# Minibinder substitutions against a Planctomycetota phosphoesterase

The target is a phosphoesterase from Planctomycetota.

Target sequence: MRIGIFADTHDHLDNLRLAVERFNREQVELVLFAGDLVSTFAVPPLRKLQMPIIACFGDNEGNKVGLLAGFGLLKGKLAEAPVFWTTDDGTRFVITHMKRQLRGLTEEYDVAIFGHTHKPRIERDEAGRLLINPGETSGWTFGRPTIVLFDTTTRHAEVVDLLVPTATQPAP

Starting binder: GKLKELVKKAKEWGEKLGFDTKNLTFQELLDVAVFYLIYEGIDLKEAKEFIKKLFEEYGSESEKKLVEKYLQFLEEFYNQ

Predicted starting complex, target first:
């Protein structure tokens, strides 16, 4: 099962549109989002997703009610972290915004998704669970807007640079 | 009237999405109503009329001055 993973869009709507377009082009079956959408301005681009989105809040959403209502227009779910989701193939995900939110969880998971640091990182813990930070889709902090493409069958995760294929993209 | 029925239905829809609608701010009510109108497939012209009425009935005097900017913003939600 192919999964799209991103986080930390921070109202960079052009890069959010690039992420959505890439997930559609890759024909991922599910998108996971690890927080910091920020405002309801993110909802119109997200409506272009051709697959469901499972998301958590981060620490910068100013209008959680508005975002929850906006997700009523989408296939998917938005909730406070941690968000647990098991795909049809039995892969168990936990979605948080901050890595420390994994502490003390009793629920079992195969893959943990988080953001907050804006730095892409793919690691395994001692139990063999996969830890994925997709980096920042915004590119505001480090100038490198990224997403992750993940395959549940191979457990392969790939960090993808959003700006490489779009040479004519206007500057923000 | 029609506005009170819209507000009631928008709040009921919001509670089905998993949030409490008892103490919404005006901005929260506005967002819930806008997304509900889109969800119900209400056209842009009719949606604008409902949103103008929301500003009139529930908005503060300072908020009412922002209605035209919000209507332009509403068009962005519909053009997606």
């Amino acid at each position: 099962m192919r999964i799209g993973i991103f986080a930390d869009t921070h109202d960079h709507l052009d890069n959010l549109r690039l992420a959505v377009e890439r997930f559609n082009r890759e024909q991922v079956e599910l998108v996971l989002f690890a927080g910091d959408l920020v405002s309801t301005f993110a909802v119109p681009p997200l409506r272009k997703l051709q697959m469901p989105i499972i998301a958590c809040f981060g620490d910068n959403e100013g209008n959680k009610v508005g975002l929850l209502a906006g997700f009523g227009l989408l296939k998917g779910k938005l909730a406070e972290a941690p968000v647990f989701w098991t795909t049809d193939d039995g892969t168990r995900f936990v979605i948080t915004h901050m890595k420390r939110q994994l502490r003390g969880l009793t629920e079992e998971y195969d893959v943990a998704i988080f953001g907050h640091t804006h730095k892409p990182r793919i690691e395994r813990d001692e139990a063999g669970r996969l830890l994925i930070n997709p980096g920042e889709t915004s590119g505001w902090t480090f100038g490198r807007p990224t997403i992750v493409l993940f395959d549940t069958t191979t457990r392969h995760a790939e960090v993808v640079d959003l700006l490489v294929p779009t040479a004519t993209q206007p500057a923000p | 009237g029609k506005l009170k029925e819209l507000v009631k239905k928008a709040k009921e829809w919001g509670e089905k999405l998993g949030f409490d609608t008892k103490n919404l701010t005006f901005q929260e009510l506005l967002d819930v109503a806008v997304f509900y109108l889109i969800y119900e497939g209400i056209d842009l012209k009719e949606a604008k009329e409902f949103i103008k009425k929301l500003f009139e009935e529930y908005g503060s005097e300072s908020e009412k001055k922002l209605v035209e900017k919000y209507l332009q913003f509403l068009e962005e939600f519909y053009n997606q």

Nothing here was measured in the lab: the structures and the effect of each substitution are computed predictions.

## Around target A69

The first variant, F35L, ranks far lower than the starting design. F35, on the binder's helix 2, rests against target T40, V43, A69, G70 and L73, and with leucine there the complex has no reliable predicted arrangement. Alanine and glycine leave room for a broad ring to lie close to the target's helix, and leucine probably cannot cover the same surface. The starting design remains the parent, the design on which the next variant is built.

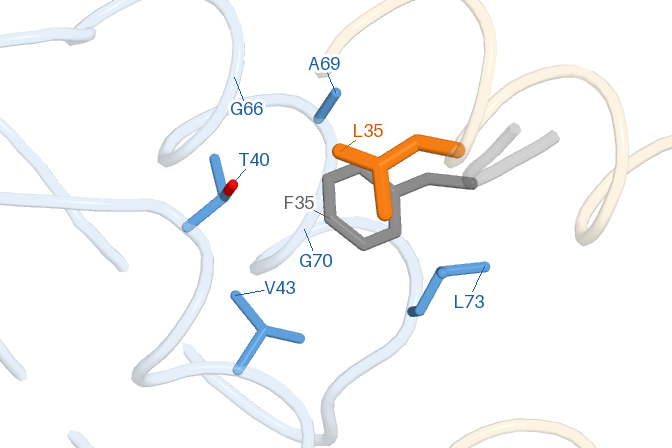
F35L beside target T40, V43, G66, A69, G70 and L73, with the old side chain gray, the new one orange and target residues blue. In every panel, a dashed line is a polar contact in that particular model; the text counts only contacts that most of the models share.

With F19Y, computed binding drops sharply. F19 reaches from a binder loop onto target V65, L68 and A69, whereas the tyrosine variant cannot be placed with confidence. Those three side chains offer no hydrogen-bond partner, so the added hydroxyl may be costly to bury or simply too long. The parent is unchanged.

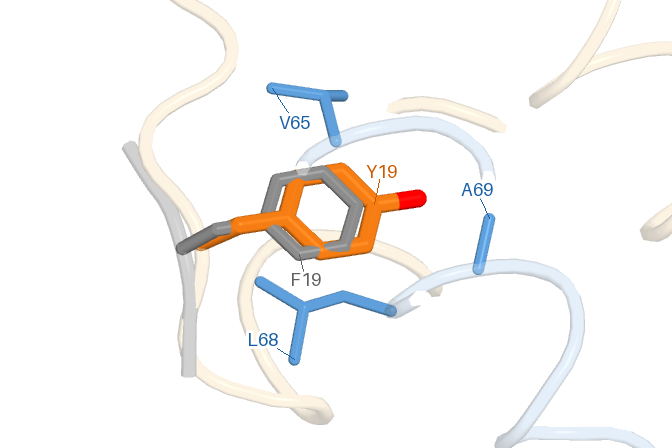
F19Y with target V65, L68 and A69.

F35H is predicted to be severely damaging. Histidine keeps a flat ring where phenylalanine lies across the target from T40 to L73, yet no dependable binding geometry emerges, and the variant is dropped. Taken with the leucine result, this suggests that the site needs a side chain that is both broad and nonpolar.

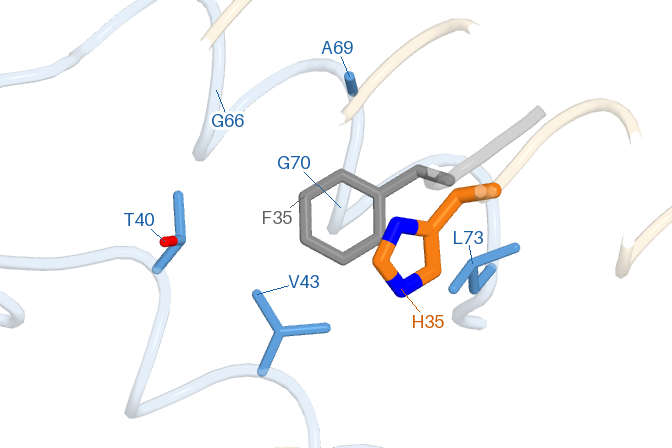
F35H, laid onto the parent's pose, with target T40, V43, G66, A69, G70 and L73.

The pair F35L and F77M also ranks far below the parent and is discarded. F77, on the binder's helix 4, touches target P44 in the parent, but this variant's placement is too uncertain to show what methionine does. F35L alone has a similarly large effect, so we learn only that F77M does not rescue it.

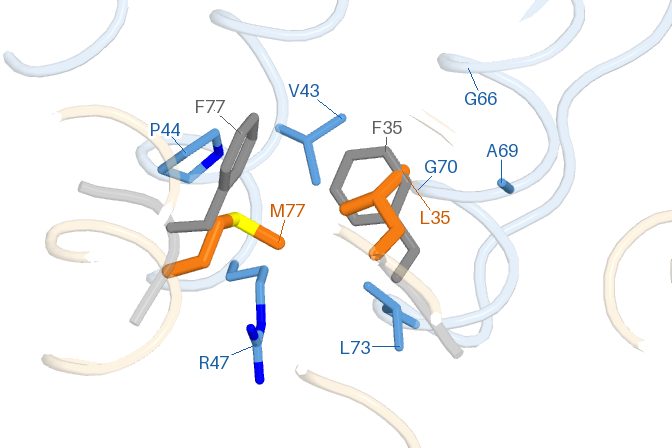
F35L and F77M with target V43, P44, R47, G66, A69, G70 and L73.

## The flanks, from target V65 to L73

E28K sends computed binding steeply down. E28, on binder helix 2, leans on target V65, and the lysine variant has no trustworthy docked position. The charge is reversed, but the glutamate has no salt bridge to the target to lose, so the contacts do not explain the result. E28 stays.

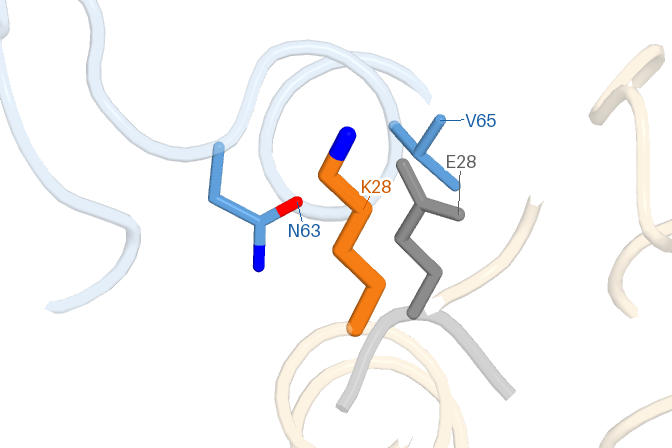
E28K near target N63 and V65.

W13F ranks much lower too. The tryptophan on binder helix 1 covers target A69 and G72, and with phenylalanine the prediction no longer settles on a clear complex. This is another flat stretch of helix, which the larger indole probably spans better than a single ring. The parent keeps W13.

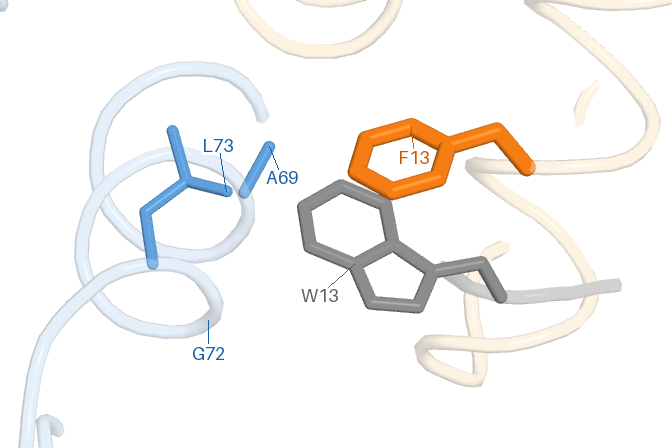
W13F with target A69, G72 and L73.

Together, W13Y and F73L are predicted to be damaging. Binder Y13 touches target A69 and hydrogen-bonds to its backbone, but gives up the tryptophan's contact with G72. On helix 4, binder L73 keeps the contact with target F41 and adds P44. Binder K69 also reaches F41, Y70 hydrogen-bonds to target N63, and E76 meets P44.

Despite these new contacts, the pair is not kept. Reduced coverage at position 13 would fit the W13F result, though the two substitutions cannot be separated here.

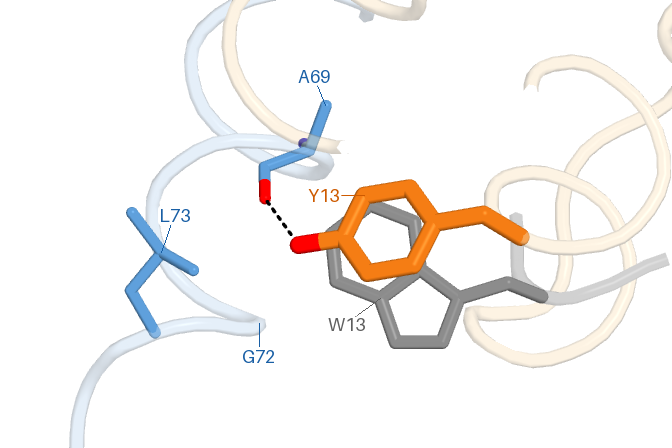
W13Y with target A69, G72 and L73.

Computed binding falls a long way with Y39L. Y39, on binder helix 2, lies against target L73, and the leucine variant yields no convincing complex. Leucine is a reasonable partner for another leucine, so I would infer that the tyrosine's reach or ring shape matters. Y39 is retained.

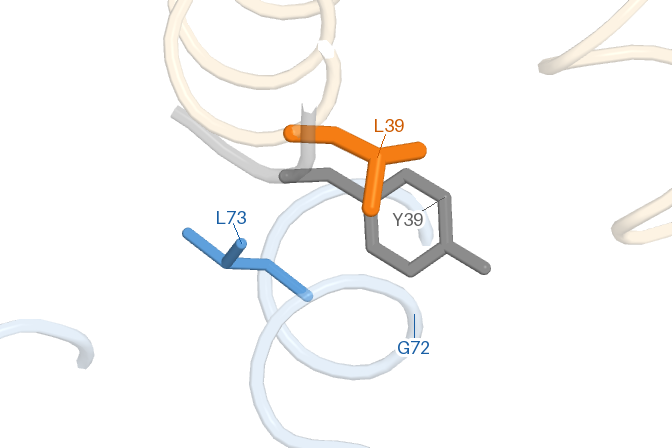
Y39L beside target G72 and L73.

F19I ranks higher than the parent. The isoleucine meets the same target residues as the phenylalanine, V65, L68 and A69, so the contacts alone do not account for the gain. A compact, branched hydrocarbon may nest among these aliphatic side chains better than a ring, particularly one carrying a hydroxyl. This variant becomes the parent.

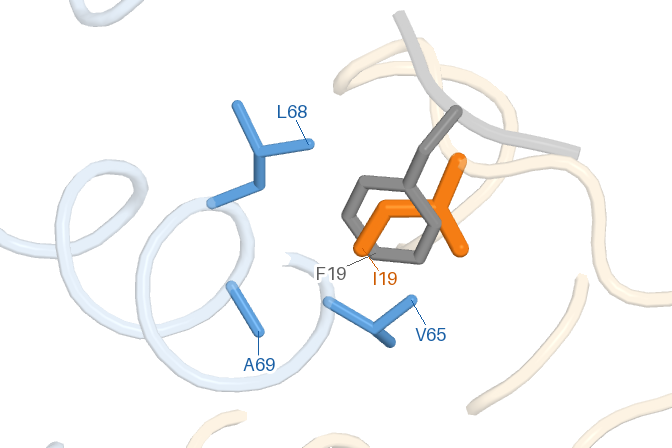
F19I with target V65, L68 and A69.

## Around target N63 and F41

Combining I19M with D31L lowers computed binding. Binder M19 still touches target V65, L68 and A69, and the binder's loop residue L24 now reaches V65. On helix 2, D31 hydrogen-bonds to target N63 and touches G66, while leucine keeps only the G66 contact. The lost hydrogen bond is a plausible cause, but so is methionine's greater flexibility. Neither substitution is carried forward.

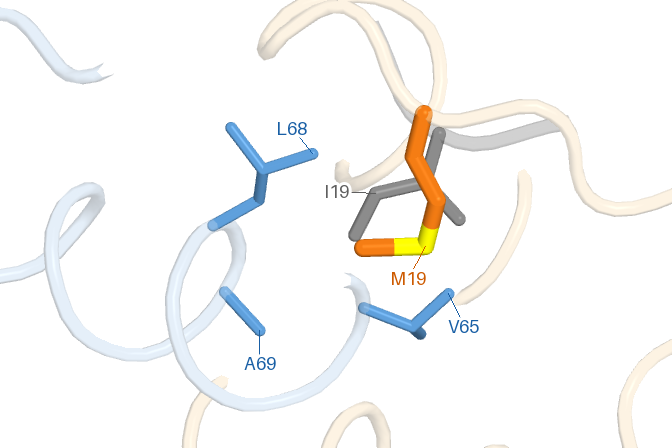
I19M with target V65, L68 and A69.

D31S is predicted to be advantageous. Serine preserves the hydrogen bond to target N63 while letting go of G66. Elsewhere, binder L24 contacts target V65 and binder Y70 gains a hydrogen bond to target T40. A small, neutral hydroxyl may satisfy the asparagine without the cost of partly burying a carboxylate. S31 joins I19 in the parent.

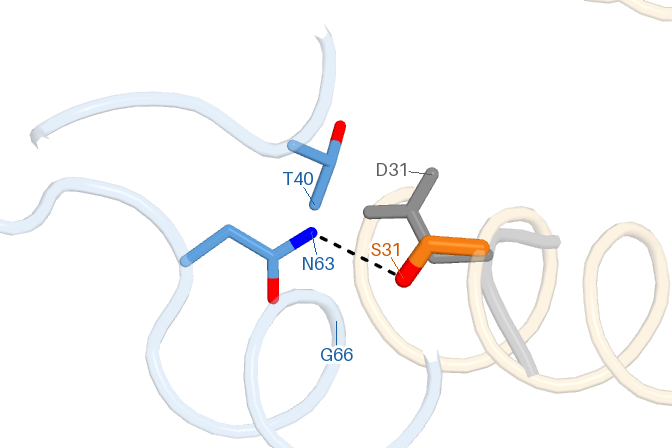
D31S with target T40, N63 and G66.

The double substitution Q72A and F73L raises computed binding. Binder position 72, on helix 4, has no consistent contact with the target as either residue. In this parent F73 touches only target P44, whereas leucine reaches both F41 and P44. Binder Y70 now also packs against target T40, and binder E76 meets P44 and forms a salt bridge with target R17.

Leucine may let helix 4 seat more closely, and alanine may stabilize the helix itself. Neither can be credited alone, since the earlier F73L variant also carried a second substitution. Both enter the parent.

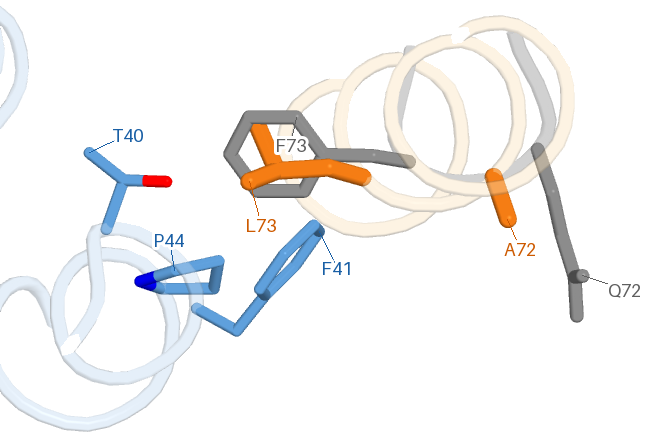
F73L and Q72A with target T40, F41 and P44.

E28V is predicted to be strongly damaging and is set aside. Valine still touches target V65, but binder L17 loses its contact with target A69. Valine is less at home in a helix than glutamate and might shift the binder's packing, though that would not explain lysine. Both results suggest that glutamate contributes something beyond touching V65, which the contacts do not reveal.

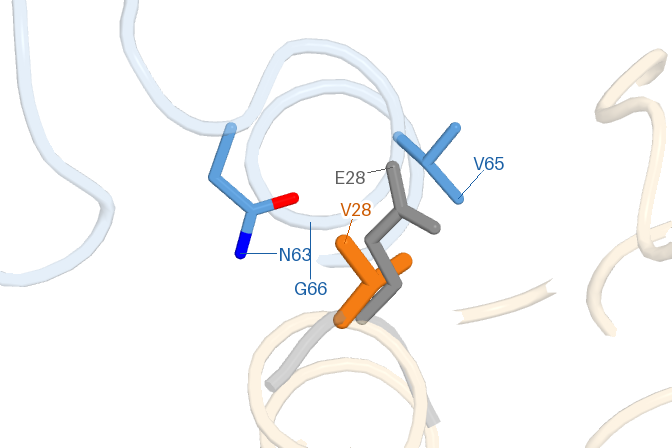
E28V with target N63, V65 and G66.

Q27E leaves computed binding essentially unchanged. Q27, on binder helix 2, only grazes target G62 and N63, and glutamate just brushes N63. A position this peripheral can probably leave a new charge in solvent. With no clear gain, the parent keeps Q27.

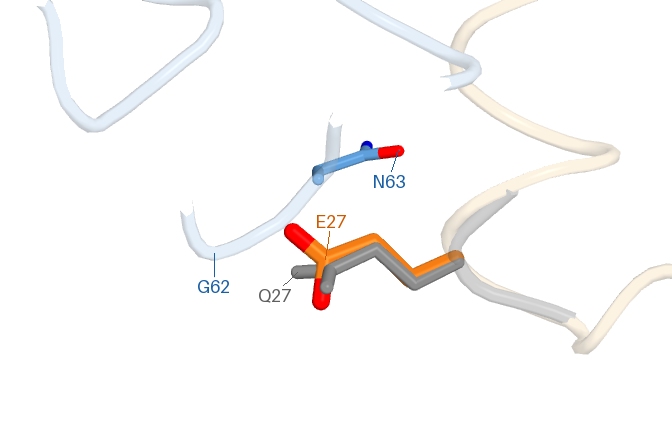
Q27E near target G62 and N63.

The variant carrying S31Q and L73W ranks far lower. Binder Q31 touches target G66 but lacks the serine's hydrogen bond to N63. Binder W73 holds target F41 and loses P44. Although binder Q80 picks up P44, binder K69 leaves F41, and Y70 loses both its packing and its hydrogen bond with target T40.

Both new side chains are larger and may push the helices out of position, but their shares of the loss are unknown. The parent stands.

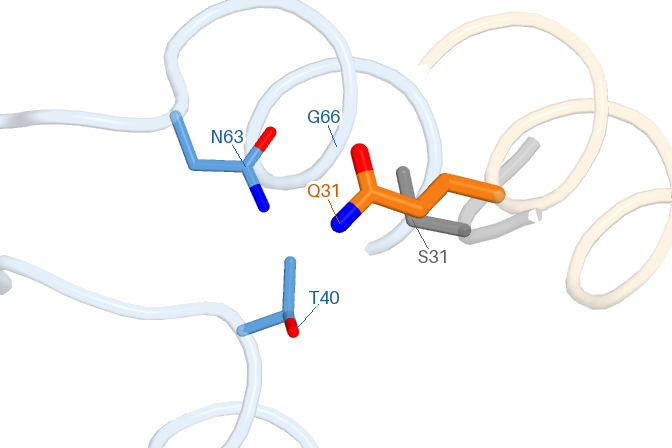
S31Q with target T40, N63 and G66.

## Near target R47

F77L ranks higher. In the current parent, binder F77 touches target V43, P44, R47 and L73. Leucine packs only on P44, but its backbone hydrogen-bonds to R47, and binder Q80 gains a contact with P44. The smaller side chain may let the end of helix 4 approach closely enough for that bond, a useful reminder that touching more residues need not mean a better fit. L77 is carried forward.

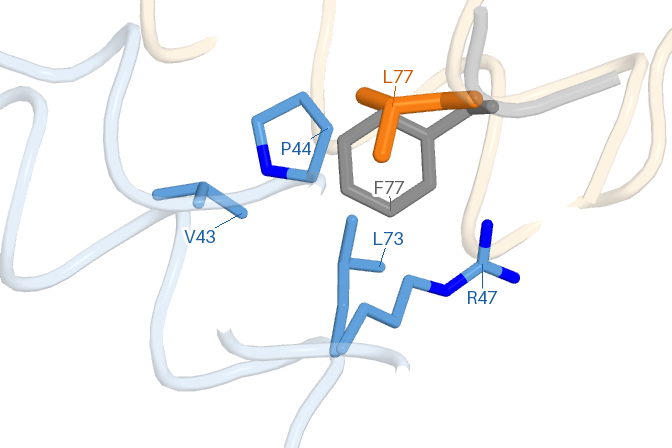
F77L with target V43, P44, R47 and L73.

I38V is predicted to be tolerated, with about the same rank as the parent. Both side chains, on binder helix 2, touch target L73, so isoleucine's extra carbon seems dispensable. Binder L24 loses its contact with target V65 at no evident cost. The parent keeps I38.

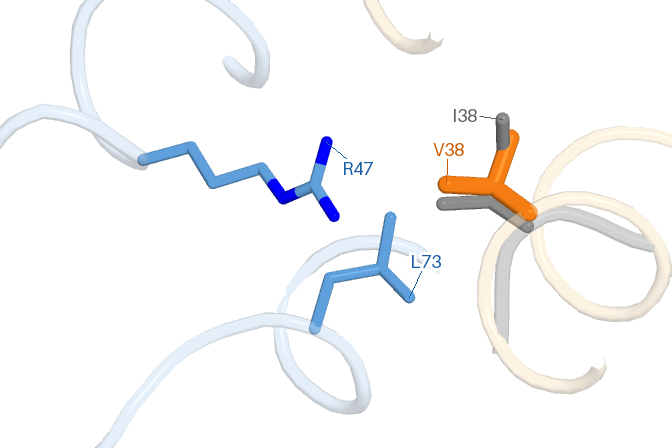
I38V with target R47 and L73.

## What this target wants from a binder

The best design carries F19I, D31S, Q72A, F73L and F77L. It ranks far above the starting design, and its interface is predicted with confidence.

Final binder: GKLKELVKKAKEWGEKLGIDTKNLTFQELLSVAVFYLIYEGIDLKEAKEFIKKLFEEYGSESEKKLVEKYLALLEELYNQ

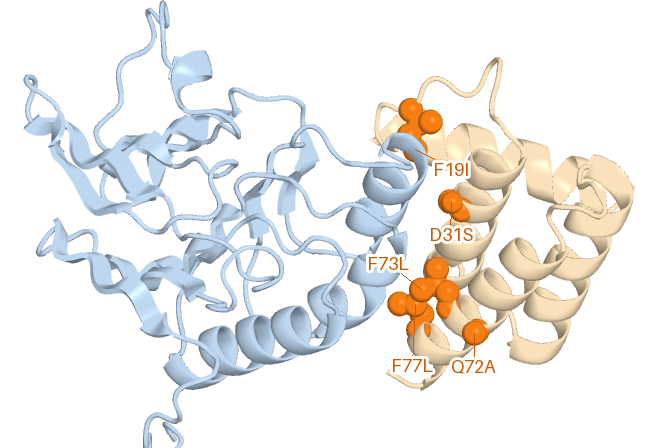
The whole final complex, with the target pale blue, the binder pale orange and the side chains that differ from the start as orange spheres.

The predictions favor large aromatics over the target's flat, largely nonpolar helix surface: binder F35 across T40, V43, A69, G70 and L73, W13 over A69 and G72, and Y39 against L73. Every variant that replaces one of them ranks lower. Binder L17 and I38 fill out this face, and valine serves about as well at 38.

Around that core, the predictions favor compact side chains. Isoleucine suits binder position 19, against target V65, L68 and A69, and serine suits 31, where it hydrogen-bonds to target N63. Glutamate is preferred at 28 for reasons that remain unclear, while 27 accepts glutamine or glutamate.

On helix 4, the favored arrangement has leucine at binder 73, introduced alongside A72, against target F41 and P44, and leucine at 77 on P44 with its backbone bonded to R47. Binder K69 and Y70 add packing on F41. Polar links run from binder Y70 to target T40, from E76 to R17, and from Q80 to the backbone of P44, with Q80 also touching K48.

The predictions argue against smaller or more polar replacements for F35, shrinking W13 or Y39, tyrosine at 19, and lysine or valine at 28. Leucine or glutamine at 31 and tryptophan at 73 also look unfavorable, though each appears only alongside another substitution.